# Nanobody mutations at an interface with the ArsD repressor

The surface covered by this nanobody combines two loop segments with a neighboring helical region, and mixes nonpolar side chains with exposed backbone and amide groups. It belongs to ArsD, the arsenical resistance operon repressor from Bacillales; the sequence shown may be one domain of the protein. All structures and effects on binding described here are computed rather than measured.

Target sequence: MAKIRIYDPALCCPTGVCGPSVDPELTRIATALFMLEKKGADVARYNLGSEPQAFIDEKNVNQLLNDKGTEALPVVVVNDKVELTGKYPTNEQLAKWTGISVQELTKEPKKMKGIELL

Starting nanobody sequence: QVQLQESGGGLVQPGGSLRLSCAASGFTTHEILMSWVRQAPGEGREWVSSIMMEFTSEYYADSVKGRFTIARDNVKNTLYLLMDSLKSDDTAVYYCARLQRDPYGELMLYWGQGTQVTVSS

Predicted complex (target, then binder):
């Protein structure tokens, strides 16, 4: 199961979807990453606006920002190698890297997520 | 070497206003991002606000949105944080950070020394 890190551009809201307007691609990727995390996949996202240190610590992302500027974002790093620049991975790419089926990445939550865990 | 110097902190009553400044000097190149980050006593660092110069885009933490304004003066090479409607929860040391290339071409995050803001009646 691959290690996946997504380096987001600076987003207006840290969650990326908390305004009245919803970006379907951001919603798709957020859903897919949530399902991957529930399945025990090693996935994380970083926001340039609030977490710039993460972009320094990953040498390949650092180099891409130096070479191309923020147009390189989002950057997708899989097992410490850059796989994508300027776009989010498809659910099929995520399935290929993790071995988790595309069907599992597109499932809608059946229960309300409003109950806090202790 | 890039040097960042914050100023403008002080003691203010709740509901008051302050303007923080962060002057950059030394080997400054095109910055990608400048940020304000704060640290209350005994707490970790909390991101406050960022500005990206290429897109003139401003970003704020939810806790300060609507009350704080980040601004940049390119002529003076100075970053500002305009703080209005200050609350006791805003008490912290405020640090400036700058993301730019170092002299060897490596992307680096530089930090200032901090300025104390105290909101107390």
């Amino acid at each position: 199961m691959a290690k996946i890190r997504i380096y987001d551009p600076a987003l207006c809201c840290p969650t990326g979807v908390c305004g009245p307007s919803v970006d379907p691609e951001l919603t798709r990727i957020a859903t897919a990453l949530f399902m991957l995390e529930k399945k025990g996949a090693d996935v994380a996202r970083y926001n340039l606006g609030s977490e710039p240190q993460a972009f320094i610590d990953e040498k390949n992302v650092n180099q891409l920002l130096n070479d191309k500027g923020t147009e390189a974002l989002p950057v997708v790093v899989v097992n410490d190698k850059v796989e994508l620049t300027g776009k989010y991975p498809t659910n099929e790419q995520l399935a290929k890297w993790t071995g988790i089926s595309v069907q599992e990445l597109t499932k809608e939550p059946k229960k309300m997520k409003g109950i806090e865990l202790l | 070497q890039v040097q960042l110097q914050e100023s403008g902190g002080g003691l203010v009553q709740p509901g008051g206003s302050l303007r923080l400044s962060c002057a950059a000097s030394g080997f400054t190149t095109h910055e990608i991002l400048m940020s304000w980050v704060r640290q209350a006593p005994g707490e970790g660092r909390e991101w406050v606000s960022s500005i990206m110069m290429e897109f003139t885009s401003e970003y704020y933490a939810d806790s300060v949105k609507g009350r704080f304004t980040i601004a940049r003066d390119n002529v003076k090479n100075t970053l500002y944080l305009l703080m209005d409607s200050l609350k006791s929860d805003d008490t912290a040391v405020y640090y400036c950070a700058r993301l730019q290339r170092d002299p060897y071409g490596e992307l680096m995050l530089y930090w200032g020394q901090g300025t104390q803001v105290t909101v107390s009646s």

Numbering is sequential along each chain and follows no antibody scheme. In the starting model, binder Tyr59 lies against target Ala10, Leu11 and Cys12, while binder Trp47 and Ser50 hydrogen-bond to the backbone of target Gly49. CDR3, the third of the nanobody's variable loops, covers the helical region from target Pro52 to Asn66. Each step makes one mutation in the baseline, the best design up to that point, and is compared with it.

## CDR3 and the helical region

Step 1 is L109V, and in a word the prediction is worse. Binder Leu109 rests against target Pro52 and Gln53, whereas the valine variant cannot be placed reliably on the target. Valine is shorter and branches closer to the backbone, so it may fail to reach this patch.

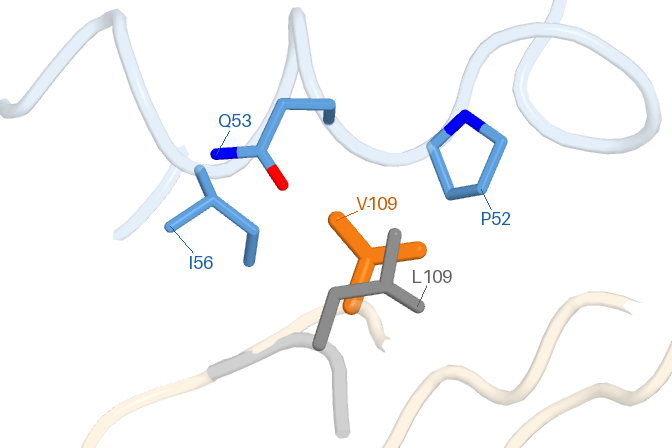
L109V beside target Pro52, Gln53 and Ile56, with the old side chain in gray, the new one in orange and target residues in blue. Dashes in these pictures mark polar contacts in a single prediction; the text counts only contacts that most of the models share.

Step 2 puts L109F on the binder; predicted affinity decreases relative to the baseline. Again there is no dependable pose from which to read new contacts. Since a smaller and a larger nonpolar residue both fall short, the fit against target Pro52 and Gln53 probably depends on leucine's shape. Leu109 stays.

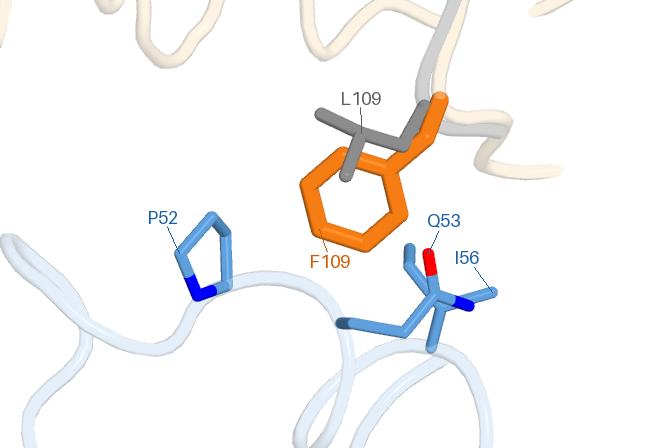
L109F laid onto the earlier design's pose, with target Pro52, Gln53 and Ile56.

Where E106R is made, in step 3, predicted affinity climbs, and the variant becomes the baseline. Glutamate and arginine each only graze target Asn66, so direct contacts do not explain the gain. Reversing the charge may improve longer-range electrostatics or the conformation of the loop.

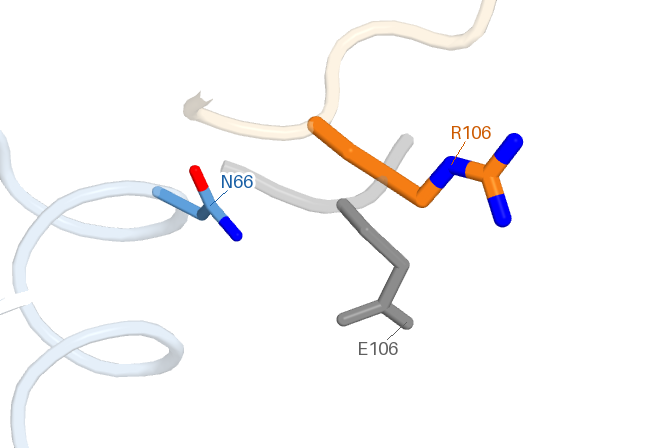
E106R with target Asn66.

Step 4, Q100G, is best summed up as far better in the model, and it is carried forward with E106R. Neither residue holds a steady contact with the target. Elsewhere in the loop, the backbone of binder Gly105 gains a hydrogen bond to target Asn66, and binder Leu107 settles against the same residue, while binder Arg101 loses a bond to the backbone of target Leu65. Glycine allows backbone angles that other residues disfavor, which may let CDR3 seat itself better on the helix.

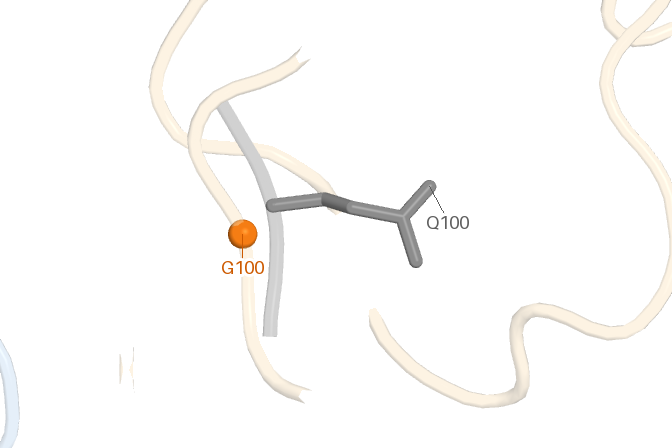
Q100G, with no target residue close enough to be drawn.

Step 5 introduces M108I; computed affinity falls below the baseline, and methionine is kept. Both side chains merely brush target Ile56, but their neighbors rearrange. Binder Arg101 and Gly105 lose hydrogen bonds to target Asn66, and binder Leu107 exchanges its backbone bond to target Asn62 for packing. New contacts from binder Leu99 to target Pro52 and from Arg101 to the target Leu65 backbone apparently do not compensate. Isoleucine's branching near the backbone may distort the loop.

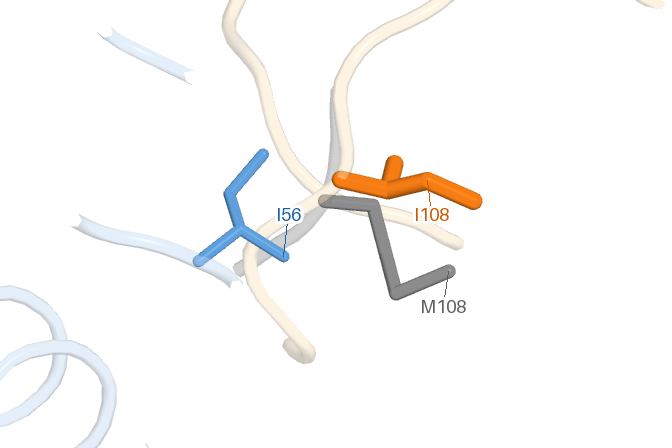
M108I with target Ile56.

## CDR2 and CDR3 across the loops and helices

With Y59Q, in step 6, predicted affinity slips. Binder Tyr59 lies across target Ala10, Leu11 and Cys12. Glutamine hydrogen-bonds to the backbones of Ala10 and Leu11 but packs only against Ala10. Elsewhere, CDR3 gains hydrogen bonds, while packing is lost at target Leu48 and Asn66. The added polar contacts seem a poor exchange for a broad aromatic surface, and tyrosine stays.

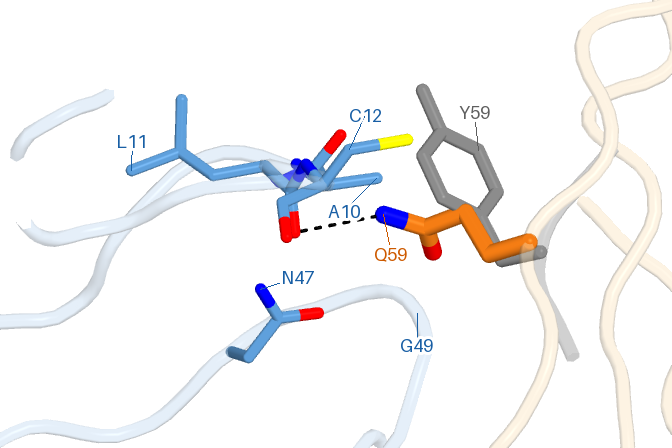
Y59Q with target Ala10, Leu11, Cys12, Asn47 and Gly49.

For step 7, L107F, the one-word prediction is worse. Binder Leu107 nestles among target Ile56, Leu65 and Asn66, with its backbone bonded to target Asn62. Phenylalanine keeps Leu65 but leaves Ile56 for target Gly69, and the backbone bond moves to Asn66. Among other shifts, binder Trp47 and Met52 lose their packing against target Gly49 and Leu48. The larger ring appears to push this part of CDR3 along the helix.

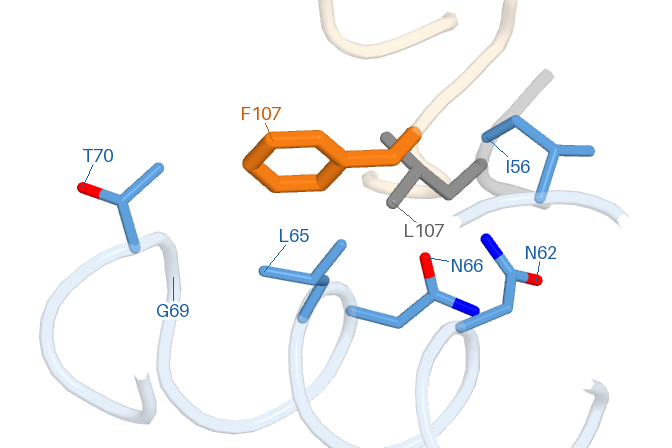
L107F with target Ile56, Asn62, Leu65, Asn66, Gly69 and Thr70.

Step 8 places E54D on the binder; modelled affinity roughly matches the baseline, which is left unchanged. Binder Glu54 hydrogen-bonds to target Thr70, whereas the shorter aspartate makes no lasting contact. That bond seems to contribute little, as is common when water can satisfy both partners.

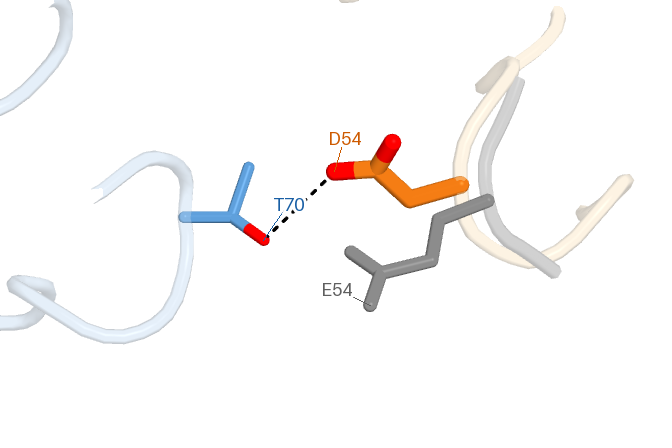
E54D with target Thr70.

Where L107S is made, in step 9, expected affinity drops steeply. Leucine covers target Ile56, Leu65 and Asn66, but the serine variant has no trustworthy pose. Serine could in principle keep the backbone bond to target Asn62, so the missing nonpolar bulk is the likelier cause.

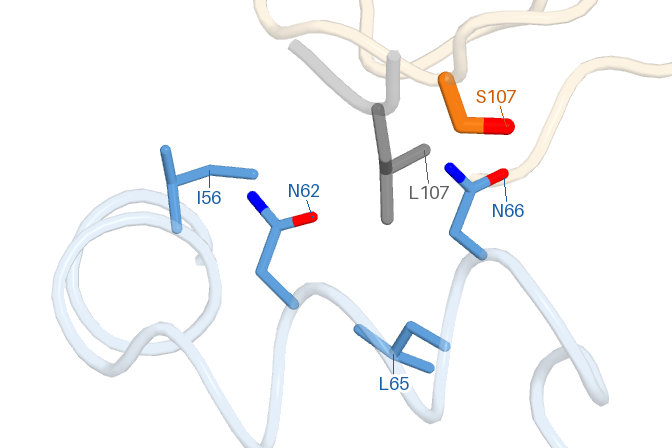
L107S laid onto the earlier design's pose, with target Ile56, Asn62, Leu65 and Asn66.

Step 10, L107H, is in short predicted to be far worse. This variant also lacks a reliable placement, so its contacts are unknown. Histidine has more bulk than serine, but its flat, polar ring is probably a poor substitute for leucine beside target Ile56 and Leu65.

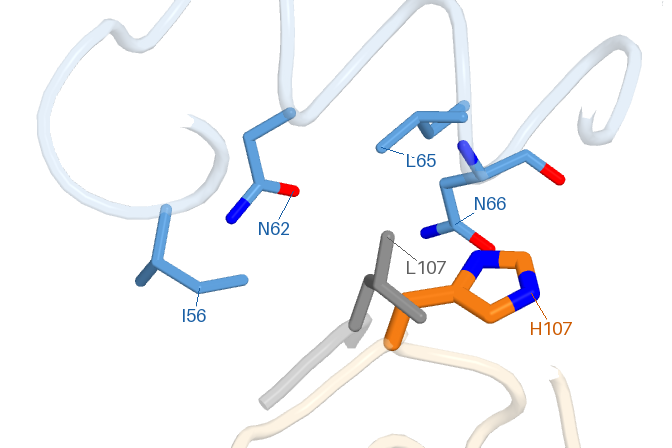
L107H laid onto the earlier design's pose, with target Ile56, Asn62, Leu65 and Asn66.

Step 11 installs L107Y; predicted affinity is lower than the baseline's. Tyrosine retains packing against target Leu65 and Asn66, and its backbone bonds to both Asn62 and Asn66, but it loses target Ile56. Binder Arg101 and Gly105 also give up hydrogen bonds to Asn66, although CDR1 gains some packing. Both tyrosine and phenylalanine miss Ile56, suggesting that large rings supply useful surface without matching leucine's fit. Leu107 remains.

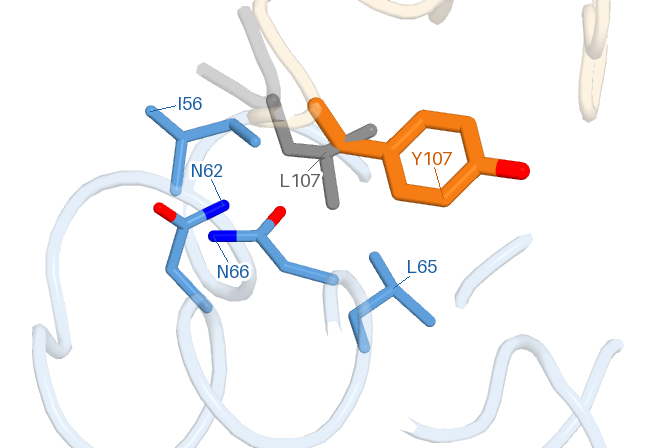
L107Y with target Ile56, Asn62, Leu65 and Asn66.

With Y59K, in step 12, computed affinity falls sharply. In place of tyrosine's packing, lysine only skims target Ala10, Leu11, Cys12 and Asn47, and binder Trp47, Met52 and Leu107 each lose some packing too. A flexible chain with a charged tip seems ill suited to this largely nonpolar patch.

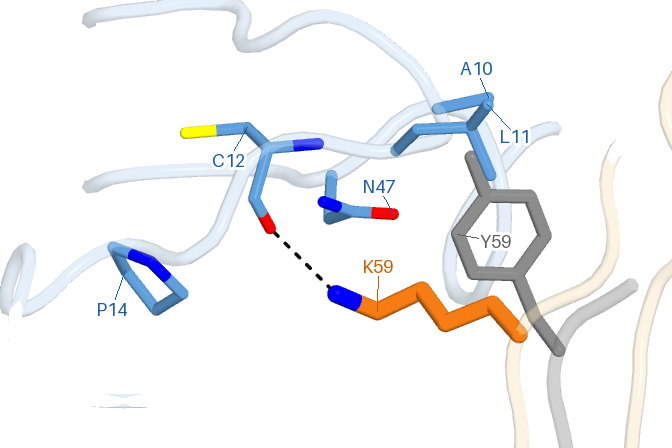
Y59K with target Ala10, Leu11, Cys12, Pro14 and Asn47.

Step 13 is S50Y on the binder, and the predicted verdict is far worse. The serine sits against target Gly49 and hydrogen-bonds to its backbone. Tyrosine touches target Ala10, Gly49 and Ser50 and bonds to target Asn47, but the Gly49 backbone bond disappears. Binder Trp47 also loses both its bond and its packing there. The ring probably wedges apart a close approach that a small side chain allows.

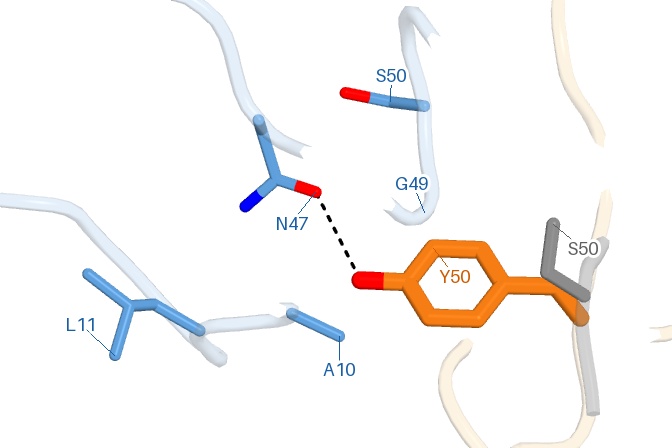
Binder S50Y with target Ala10, Leu11, Asn47, Gly49 and Ser50.

Step 14 puts M53Y on the binder; predicted affinity increases relative to the baseline, and the mutation joins E106R and Q100G. Neither methionine nor tyrosine touches the target consistently, and neighboring binder Met52 loses its packing against target Leu48. The contacts do not account for the gain, which may come from a change in the shape of CDR2.

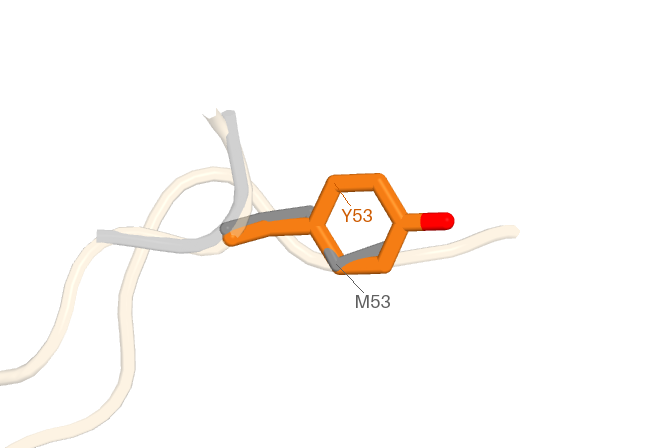
M53Y, with no target residue close enough to be drawn.

Where S50R is made on the binder, in step 15, modelled affinity plunges. Serine's close contact with target Gly49 gives way to a complex that cannot be placed with confidence. Arginine and tyrosine differ chemically but are both large, which points to limited room at this position.

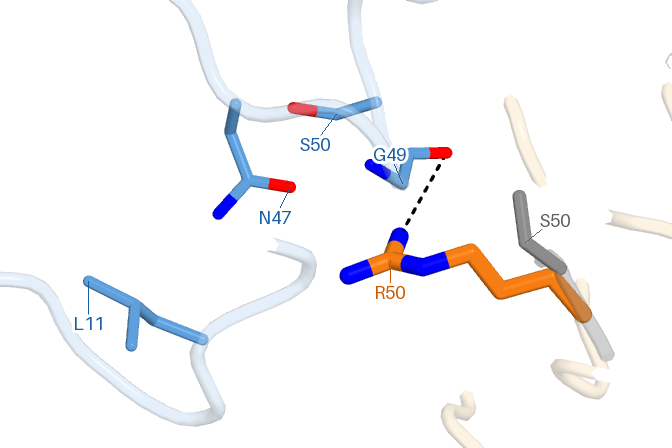
Binder S50R with target Leu11, Asn47, Gly49 and Ser50.

For step 16, F55D, the prediction in a word is neutral, and the baseline keeps phenylalanine. Neither residue makes a steady target contact. Tolerance of so large a chemical change suggests that binder position 55 has little part in the interface.

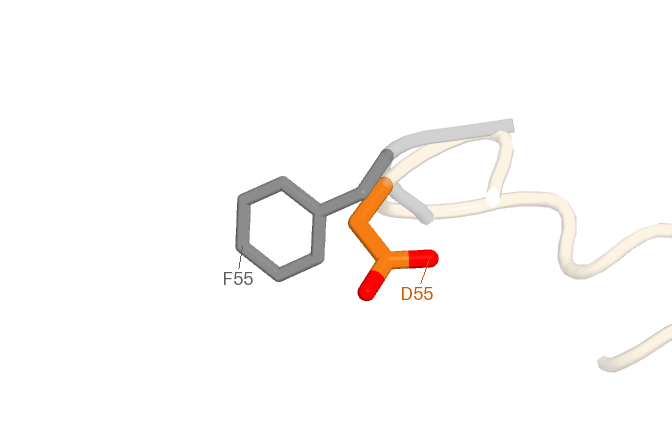
F55D, with no target residue close enough to be drawn.

Step 17 introduces Y59P; expected affinity lies far below the baseline. Of tyrosine's target partners Ala10, Leu11 and Cys12, proline retains only Cys12. Binder Ser57 gains a hydrogen bond to the Ala10 backbone, while binder Leu107 loses its bond to target Asn62. As with glutamine and lysine, reduced coverage of the loop is the likely cost, and proline may also strain the binder's backbone.

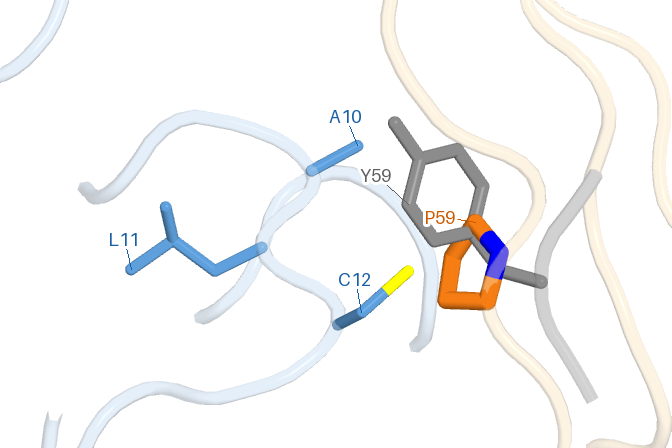
Y59P with target Ala10, Leu11 and Cys12.

## The CDR3 backbone and CDR1

With G105D, in step 18, predicted affinity slips. Glycine and aspartate both make a backbone hydrogen bond to target Asn66, so the contacts leave the result unexplained. The loop may prefer glycine's flexibility, or a negative charge may be unfavorable here, which would agree with the effect of E106R next door. Gly105 stays.

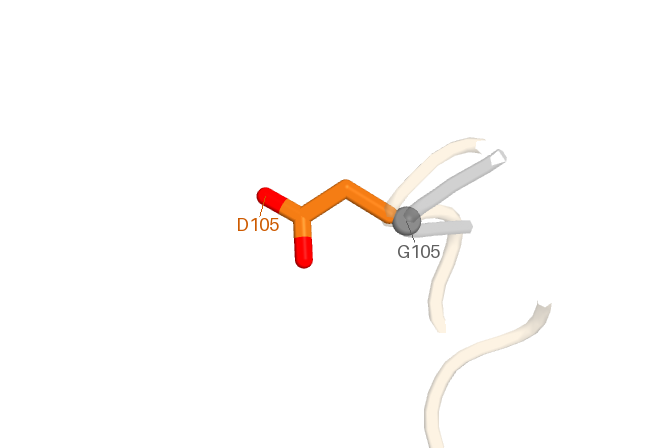
G105D, with no target residue close enough to be drawn.

Step 19, L33E, is summed up as far worse in the model. In the current baseline, binder Leu33 leans on target Leu48; glutamate lies against target Pro52 instead. Binder Ile32 loses contact with target Leu65, and binder Leu107 loses its bond to target Asn62 and its packing against Asn66. The cost of partly burying a charge among nonpolar groups may shift the binder as a whole.

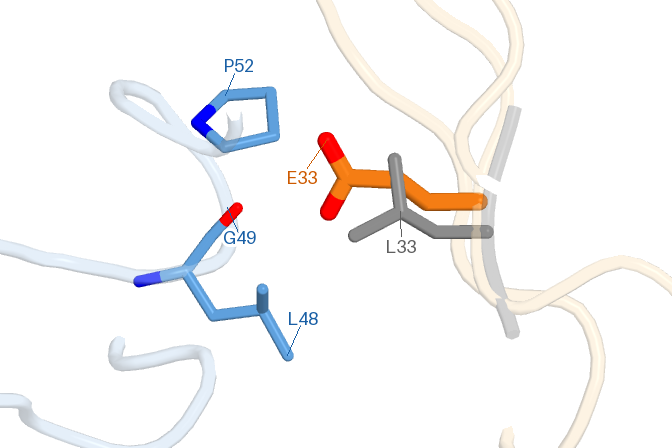
L33E with target Leu48, Gly49 and Pro52.

## The interface as a whole

The best design of the series is the step 14 variant, carrying M53Y, Q100G and E106R. It is predicted to bind far better than the starting nanobody, and its interface is modelled with confidence.

Final nanobody sequence: QVQLQESGGGLVQPGGSLRLSCAASGFTTHEILMSWVRQAPGEGREWVSSIMYEFTSEYYADSVKGRFTIARDNVKNTLYLLMDSLKSDDTAVYYCARLGRDPYGRLMLYWGQGTQVTVSS

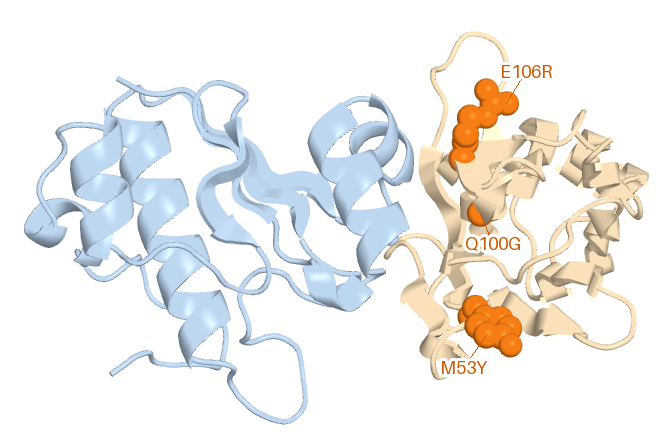
The whole final complex, with the target in pale blue, the binder in pale orange and the side chains that differ from the start as orange spheres.

On the target's loops, the predictions favor a broad aromatic residue and a small polar one. Binder Tyr59 covers target Ala10, Leu11 and Cys12, while binder Ser50 joins Trp47 in bonding to the target Gly49 backbone. Nearby, nonpolar binder Leu33 meets target Leu48. On the helical region, they favor leucine at binder position 109, against target Pro52 and Gln53, and at 107, against target Leu65 and Asn66. Hydrogen bonds from binder Arg101 and the backbones of Gly105 and Leu107 tie CDR3 to target Asn66 and Asn62.

The predictions also favor binder Tyr53, Gly100 and Arg106, which make little or no direct contact and probably act by shaping the loops or adjusting their charge. Binder positions 54 and 55 tolerate aspartate. The changes to avoid, on this computed evidence, are bulky residues at 50, glutamate at 33, loss of the aromatic ring at 59, polar or aromatic replacements at 107, a change of size at 109, isoleucine at 108 and aspartate at 105.